Edits to a minibinder against a Caloramator 2Fe-2S domain protein

A tyrosine, set in a loop between a serine and a leucine, marks the site reviewed here. The target was a 2Fe-2S iron-sulfur cluster binding domain-containing protein from Caloramator, possibly a single domain of it, and the binder had 91 residues. Every structure and every verdict on binding came from computation, with nothing measured.

Target sequence: MKIHVRVNEKDREMEIQGSETVYDILKSLNITSVRKSCDTGVCGLCTVLLNGKPIPSCSYLAAKADGCSITTIEGIEEEAERFGKLMNEEGAVQCAYCSPSFVLAVVSMKDNLKSFDDESINRYLAGNLCRCSGYQVHLRAIKRYLGVIE

Starting binder sequence: GGLSFEELFEEFKELAKEELIENGFSEETADEIIEKLEELYEEFEEMDINFWWQAFEISEDIHGTLWLDADDDEFYLAVHKNGELVAVVAN

In the starting model, the binder's four strands lay across the target's Lys53 to Leu61 stretch, which includes that tyrosine, Tyr60. The binder loop from Met47 to Asn50 met the target's Leu113, Lys114 and Arg123. Each trial edited the working design, meaning the best binder so far, and was compared with it. Edited residues always belong to the binder, and the residues they touch belong to the target.

Trial 1. Leucine went in place of His63, a second-strand residue resting on the target's Thr40. The modelled interface deteriorated, and the edit was dropped. Leucine still reached Thr40, and the binder gained contacts elsewhere, so the contacts did not explain the loss. This threonine-bearing loop may prefer a polar neighbour.

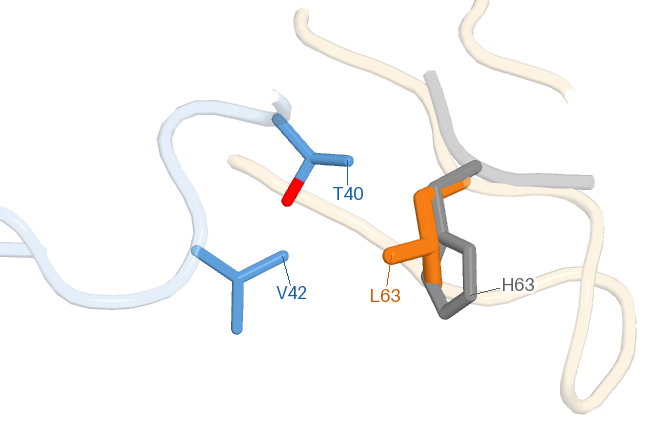
Leucine in place of His63 beside Thr40 and Val42, with the old side chain gray, the new one orange and the target's residues blue. In every panel, a dashed line is a polar contact in that particular model; only those that persist from model to model count as bonds in the text.

Trial 2. Proline was put in place of Leu85, which grazed the target's Thr21, Ser59 and Leu61 from the fourth strand. This variant was predicted to bind worse and was discarded. Proline made no lasting contact, and the binder's Ala78 came away from Ser59. Lacking a backbone NH, proline may have distorted the strand.

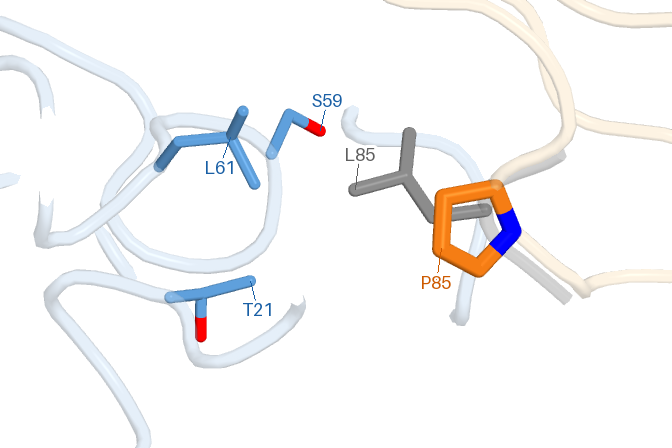
Proline in place of Leu85, near the target's Thr21, Ser59 and Leu61.

Trial 3. Three edits came together: arginine in place of Trp67, leucine in place of Tyr76 and phenylalanine in place of His80. The tryptophan had covered the target's Ile55, Pro56 and Tyr60. The tyrosine had leaned on Tyr60 and hydrogen-bonded to the backbone of Ser59 and Leu61, and the histidine had touched Ser59. A large predicted loss ruled the set out. No reliable bound arrangement emerged. Putting a charge on a nonpolar patch and removing hydrogen-bonding groups were both plausible causes.

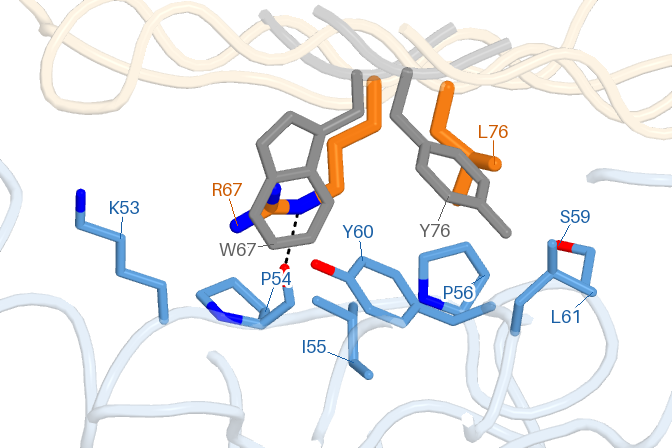
Arginine in place of Trp67 and leucine in place of Tyr76, with target residues Lys53 to Pro56 and Ser59 to Leu61.

Trial 4. This trial put tyrosine in place of Asn50, alanine in place of Leu85 and aspartate in place of Ala90. The loop asparagine had hydrogen-bonded to the target's Lys114, while Leu85 lightly touched Thr21, Ser59 and Leu61, and Ala90 brushed Lys64. Predicted binding worsened, so none was kept. Tyr50 lay along Asn112 to Lys114, trading the Lys114 hydrogen bond for a backbone one with Asn112, and Asp90 formed a salt bridge with Lys64. Ala85 lost touch with the target, as did the binder's Ala78 with Ser59. The added contacts apparently did not make up for the losses.

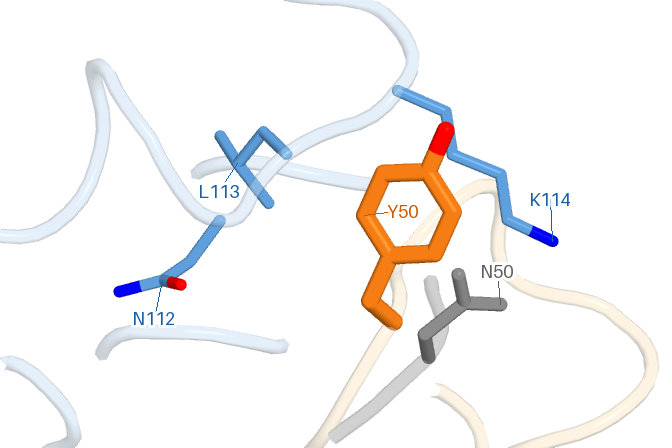
Tyrosine in place of Asn50, beside the target's Asn112, Leu113 and Lys114.

Trial 5. The edits were valine in place of Ala55, phenylalanine in place of Tyr76 and glutamine in place of Asn91. Ala55 had sat on the target's Val42, Tyr76 had met Tyr60 and bonded to the backbone beside it, and Asn91 had skimmed Lys64. The result was a predicted loss, and the working design stood. Valine stayed on Val42, and glutamine found no regular partner. Phenylalanine lay against Ser59 and Tyr60 but had no hydroxyl for the backbone bonds, a possible cause that this combination could not isolate.

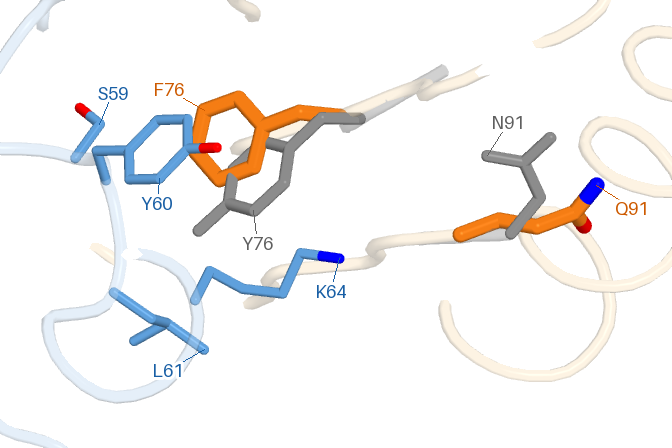
Phenylalanine in place of Tyr76 and glutamine in place of Asn91, with the target's Ser59, Tyr60, Leu61 and Lys64.

Trial 6. Glutamate went in place of Phe51, glycine in place of Ala55 and valine in place of Ala90. The first-strand phenylalanine had rested on the target's Lys53 and Pro54, Ala55 on Val42, and Ala90 only faintly on Lys64. The modelled interface deteriorated, and all three were set aside. Glu51 touched Lys53 without forming a salt bridge and no longer covered Pro54. Glycine scarcely reached Val42, though valine settled against Lys64. Thinner nonpolar packing along the first strand may have been the cost.

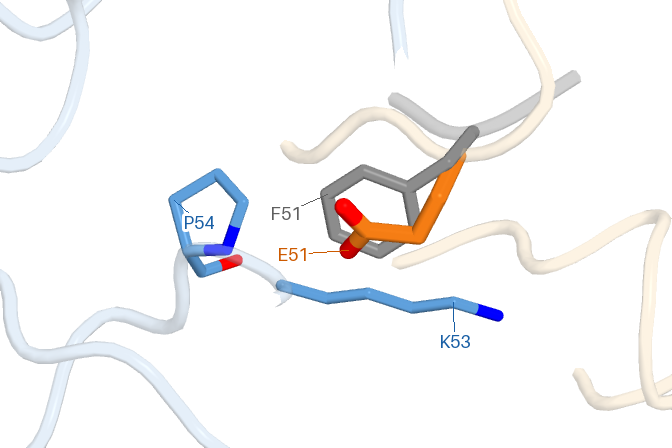
Glutamate in place of Phe51, next to the target's Lys53 and Pro54.

Trial 7. Glutamine was tried in place of His63, the neighbour of the target's Thr40. Predicted binding was about the same, and histidine stayed. Glutamine touched both Thr40 and Val42. Set beside the leucine of trial 1, this suggested that polarity mattered more here than the ring.

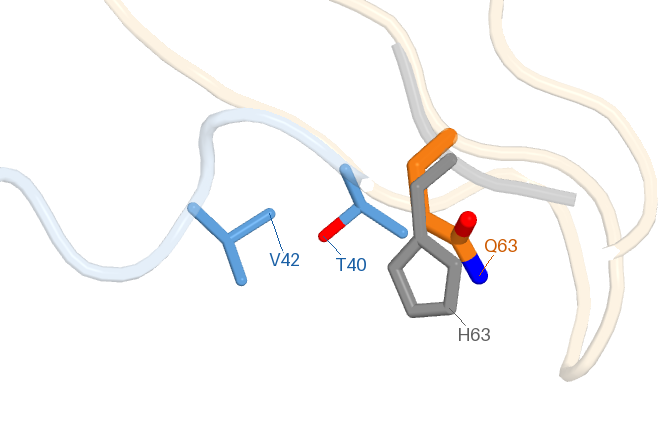
Glutamine in place of His63, with the target's Thr40 and Val42.

Trial 8. This variant had serine in place of Glu43, glutamine in place of His80 and phenylalanine in place of Leu85. The helical Glu43 had barely reached the target's Arg123, His80 had rested on Ser59, and Leu85 had grazed Thr21, Ser59 and Leu61. It was predicted to bind worse and went no further. Ser43 made a backbone hydrogen bond to Arg123, and Phe85 pressed on all of the leucine's neighbours. However, Gln80 hardly met Ser59, and the binder's Tyr76 and Ala78 lost their hydrogen bond and packing there, respectively. A looser hold on Ser59 may have outweighed the gains.

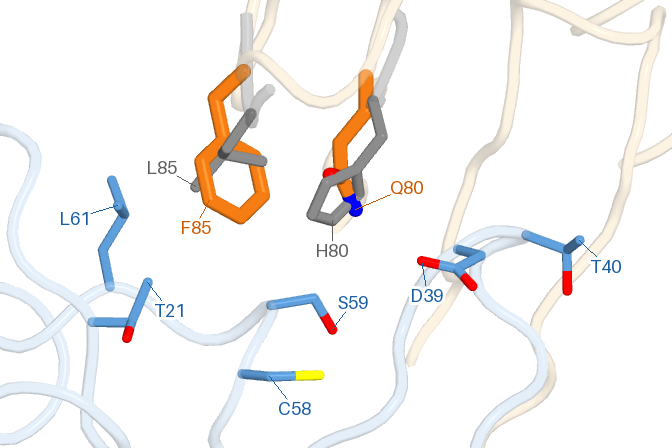
Phenylalanine in place of Leu85 and glutamine in place of His80, among the target's Thr21, Asp39, Thr40, Cys58, Ser59 and Leu61.

Trial 9. The edits were tyrosine in place of Phe51, valine in place of Thr65 and valine in place of Ala87. Phe51 had rested on the target's Lys53 and Pro54, Thr65 had brushed Gly41, Pro56 and Ser59, and Ala87 had no consistent contact. The modelled interface improved, and all three entered the working design. Tyr51 kept the ring packing and added a hydrogen bond to the Pro54 backbone, while the binder's His80 gained one to Ser59. Val65 touched only lightly and Val87 still had no regular partner, but valine suits strands and may have steadied the sheet. No edit could be credited alone.

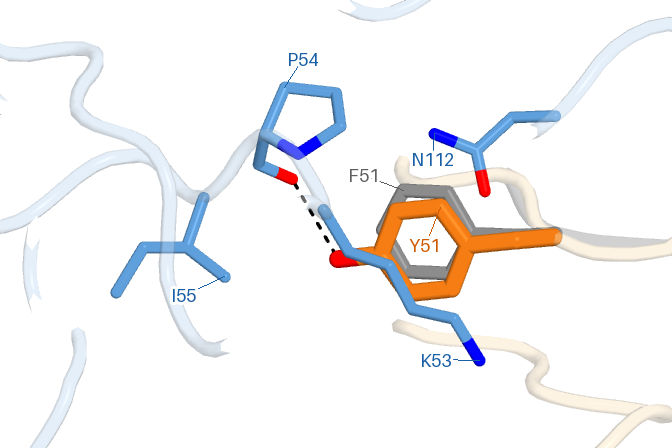
Tyrosine in place of Phe51, with the target's Lys53, Pro54, Ile55 and Asn112.

Trial 10. Serine went in place of Asp69, which formed a salt bridge from the second strand to the target's Lys53. The prediction hardly moved, and aspartate was retained. Serine only grazed the lysine, while the binder gained contacts with Asn112 and Ser115. Either these compensated or the bridge contributed little.

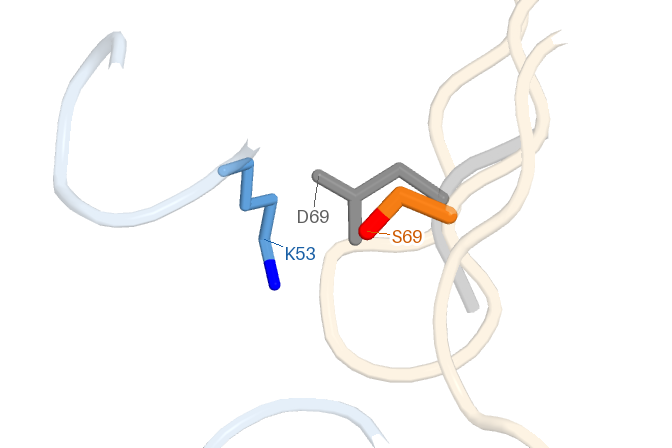
Serine in place of Asp69, near the target's Lys53.

Trial 11. Asparagine was put in place of Asp71, a loop residue also paired with the target's Lys53. There was no clear predicted gain or loss, so the edit was not adopted. Asparagine gave up the bridge and just reached Asn112, and the same contacts appeared elsewhere as in trial 10. With several binder aspartates near Lys53, any one may have been dispensable.

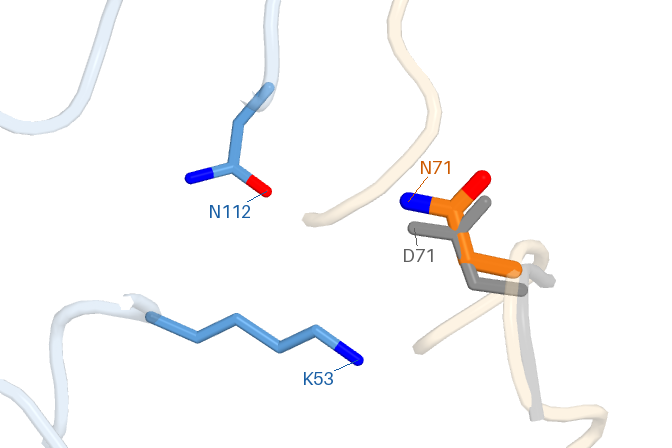
Asparagine in place of Asp71, with the target's Lys53 and Asn112.

Trial 12. This trial combined tryptophan in place of Asp48, glutamine in place of Ala55 and leucine in place of His63. Asp48 had shared a backbone hydrogen bond with the target's Lys114, Ala55 had sat on Val42, and His63 on Thr40. The variant was predicted to bind far worse and was rejected. Its placement was too uncertain to read contacts from. Leu63 had already been unfavourable alone, and the larger side chains at 48 and 55 may have added crowding.

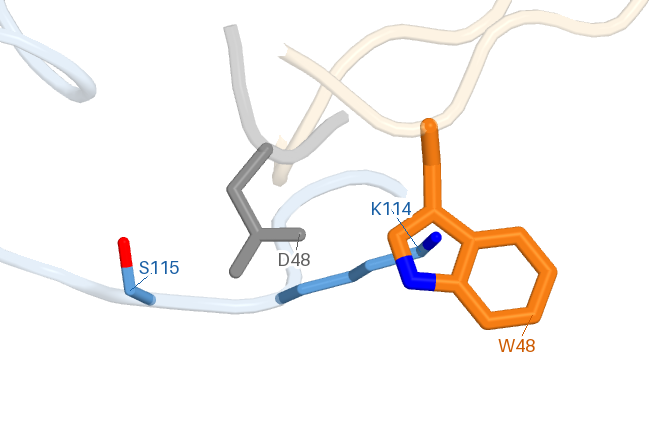
Tryptophan in place of Asp48 near the target's Lys114 and Ser115, with the variant overlaid on the earlier design's pose.

Trial 13. Glutamate went in place of Met47, a loop residue lying against the target's Arg123. A predicted loss followed, and methionine stayed. Glutamate did form a salt bridge with Arg123, but it also came close to the target's Glu119. Repulsion between the two acids probably outweighed the bridge, whereas neutral methionine carried no such penalty.

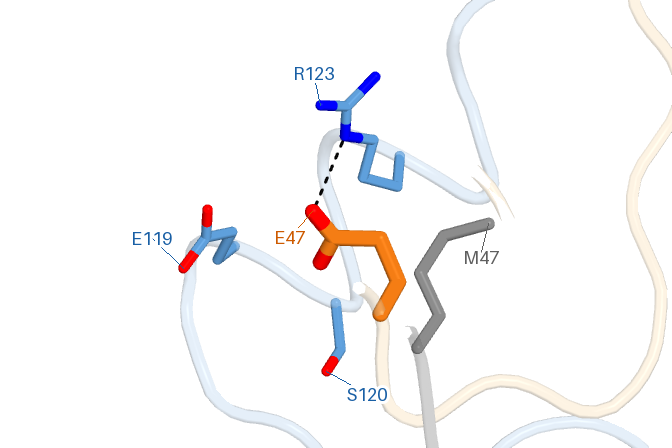
Glutamate in place of Met47, beside the target's Glu119, Ser120 and Arg123.

Trial 14. Phenylalanine in place of Tyr76 was now tried alone. In the working design, this third-strand tyrosine touched the target's Tyr60 and Lys64 and hydrogen-bonded to the Leu61 backbone. The modelled interface deteriorated sharply, and tyrosine was kept. The ring held its packing, but the hydrogen bond vanished, and the binder's Trp67 and Ala78 slipped off Ile55 and Ser59. Since only a hydroxyl had been removed, that group probably anchored the sheet to the target's loop.

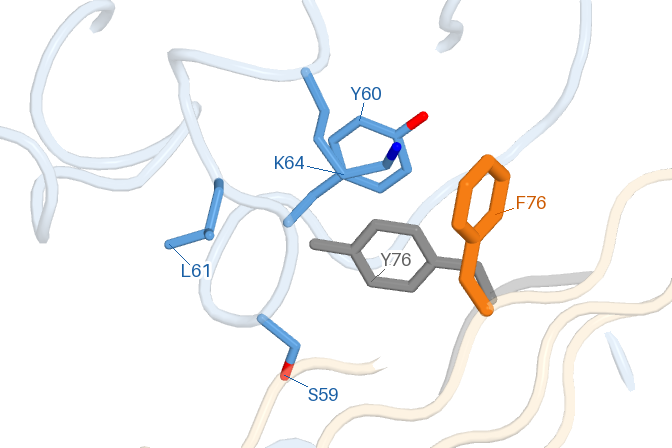
Phenylalanine in place of Tyr76, with the target's Ser59, Tyr60, Leu61 and Lys64.

Trial 15. Arginine was put in place of His80, which by now touched the target's Asp39 and Thr40 and hydrogen-bonded to Ser59 and the Asp39 backbone. This brought a predicted gain and was carried forward. Arginine left Asp39, kept Thr40 and Ser59, and bonded to the Cys58 backbone. The binder's Trp53 and Val65 also settled onto Gly44 and Ser59. A long side chain rich in hydrogen-bond donors seemed to suit this polar spot, although no salt bridge appeared.

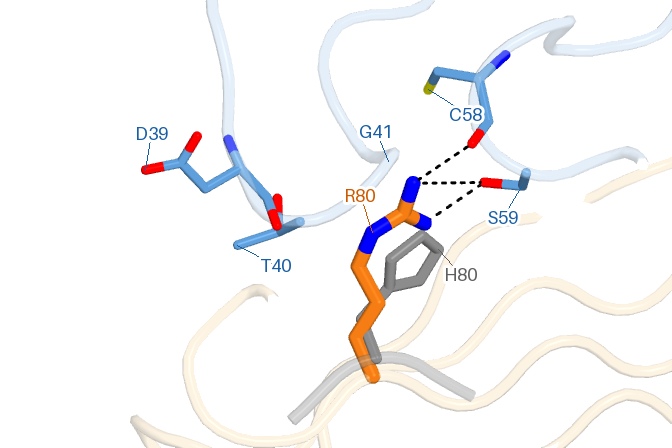
Arginine in place of His80, among the target's Asp39, Thr40, Gly41, Cys58 and Ser59.

Trial 16. Lysine went in place of Gly83, a loop residue just within reach of the target's Asp39. The modelled interface was essentially unchanged, and glycine remained. Lysine lay against Asp39 and formed a salt bridge. At the edge of the site, that pairing may only have repaid the cost of displacing water and restraining a flexible side chain.

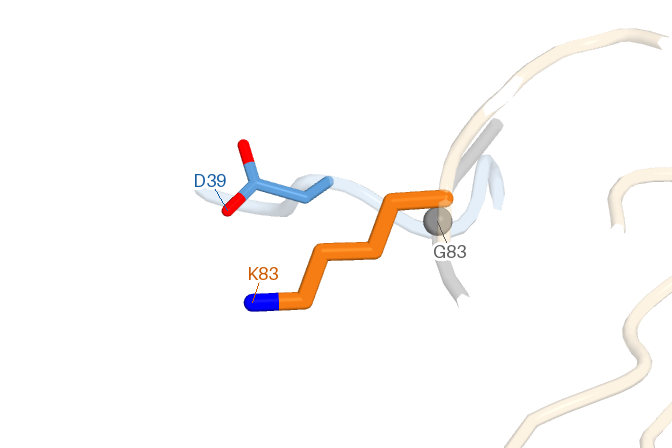
Lysine in place of Gly83, next to the target's Asp39.

Trial 17. Isoleucine was tried in place of Trp67, which spread from the second strand over the target's Ile55, Pro56, Ser59 and Tyr60. The variant was predicted to bind better and became the working design. Isoleucine touched only Tyr60, while the binder's Val65 gained contact with Pro56. The reduced contact did not explain the gain, but a smaller, strand-favouring side chain may have let the sheet seat more comfortably.

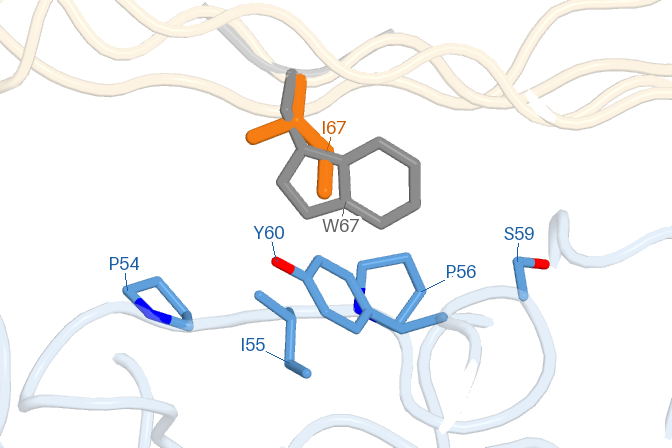
Isoleucine in place of Trp67, with the target's Pro54, Ile55, Pro56, Ser59 and Tyr60.

The design from trial 17 was the best overall. It carried Tyr51, Val65, Ile67, Arg80 and Val87, had a confidently modelled interface, and was predicted to bind far better than the start.

Final binder sequence: GGLSFEELFEEFKELAKEELIENGFSEETADEIIEKLEELYEEFEEMDINYWWQAFEISEDIHGVLILDADDDEFYLAVRKNGELVVVVAN

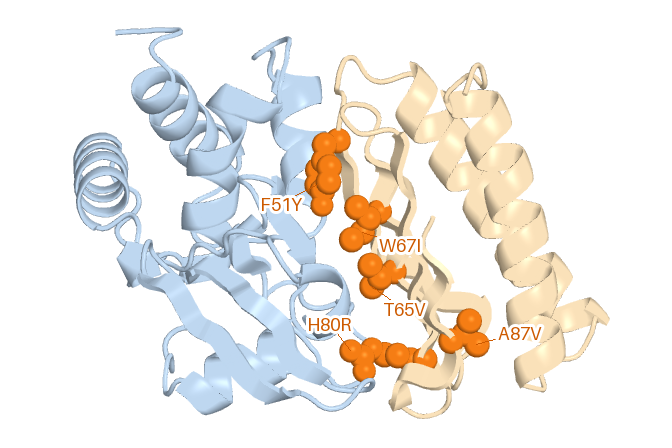
The whole final complex, with the target pale blue, the binder pale orange and the side chains that differ from the start as orange spheres.

The predictions favoured a binder that hydrogen-bonded to the target's loop from Cys58 to Leu61. Tyrosine at binder position 76, with its hydroxyl on that backbone, was the clearest requirement, and arginine at 80 added a hold on Cys58 and Ser59. Beside these, the target's Pro54, Pro56 and Tyr60 suited nonpolar packing. Isoleucine was preferred to tryptophan at binder position 67, and Tyr51 and Val65 filled out the patch, though they were tested only as part of a group. The binder's Trp53 also lay there but was never varied. The predictions further favoured a polar residue at 63 facing the target's Thr40, and methionine over glutamate at 47 facing Arg123.

The edits to avoid were removing the Tyr76 hydroxyl, placing an acid near the target's Glu119, and putting leucine at 63 or proline at 85. Every variant that replaced the binder's Ala55 or Leu85 had a predicted loss, though usually alongside other edits. Removing a single salt bridge to the target's Lys53, or adding one to Asp39, made little predicted difference.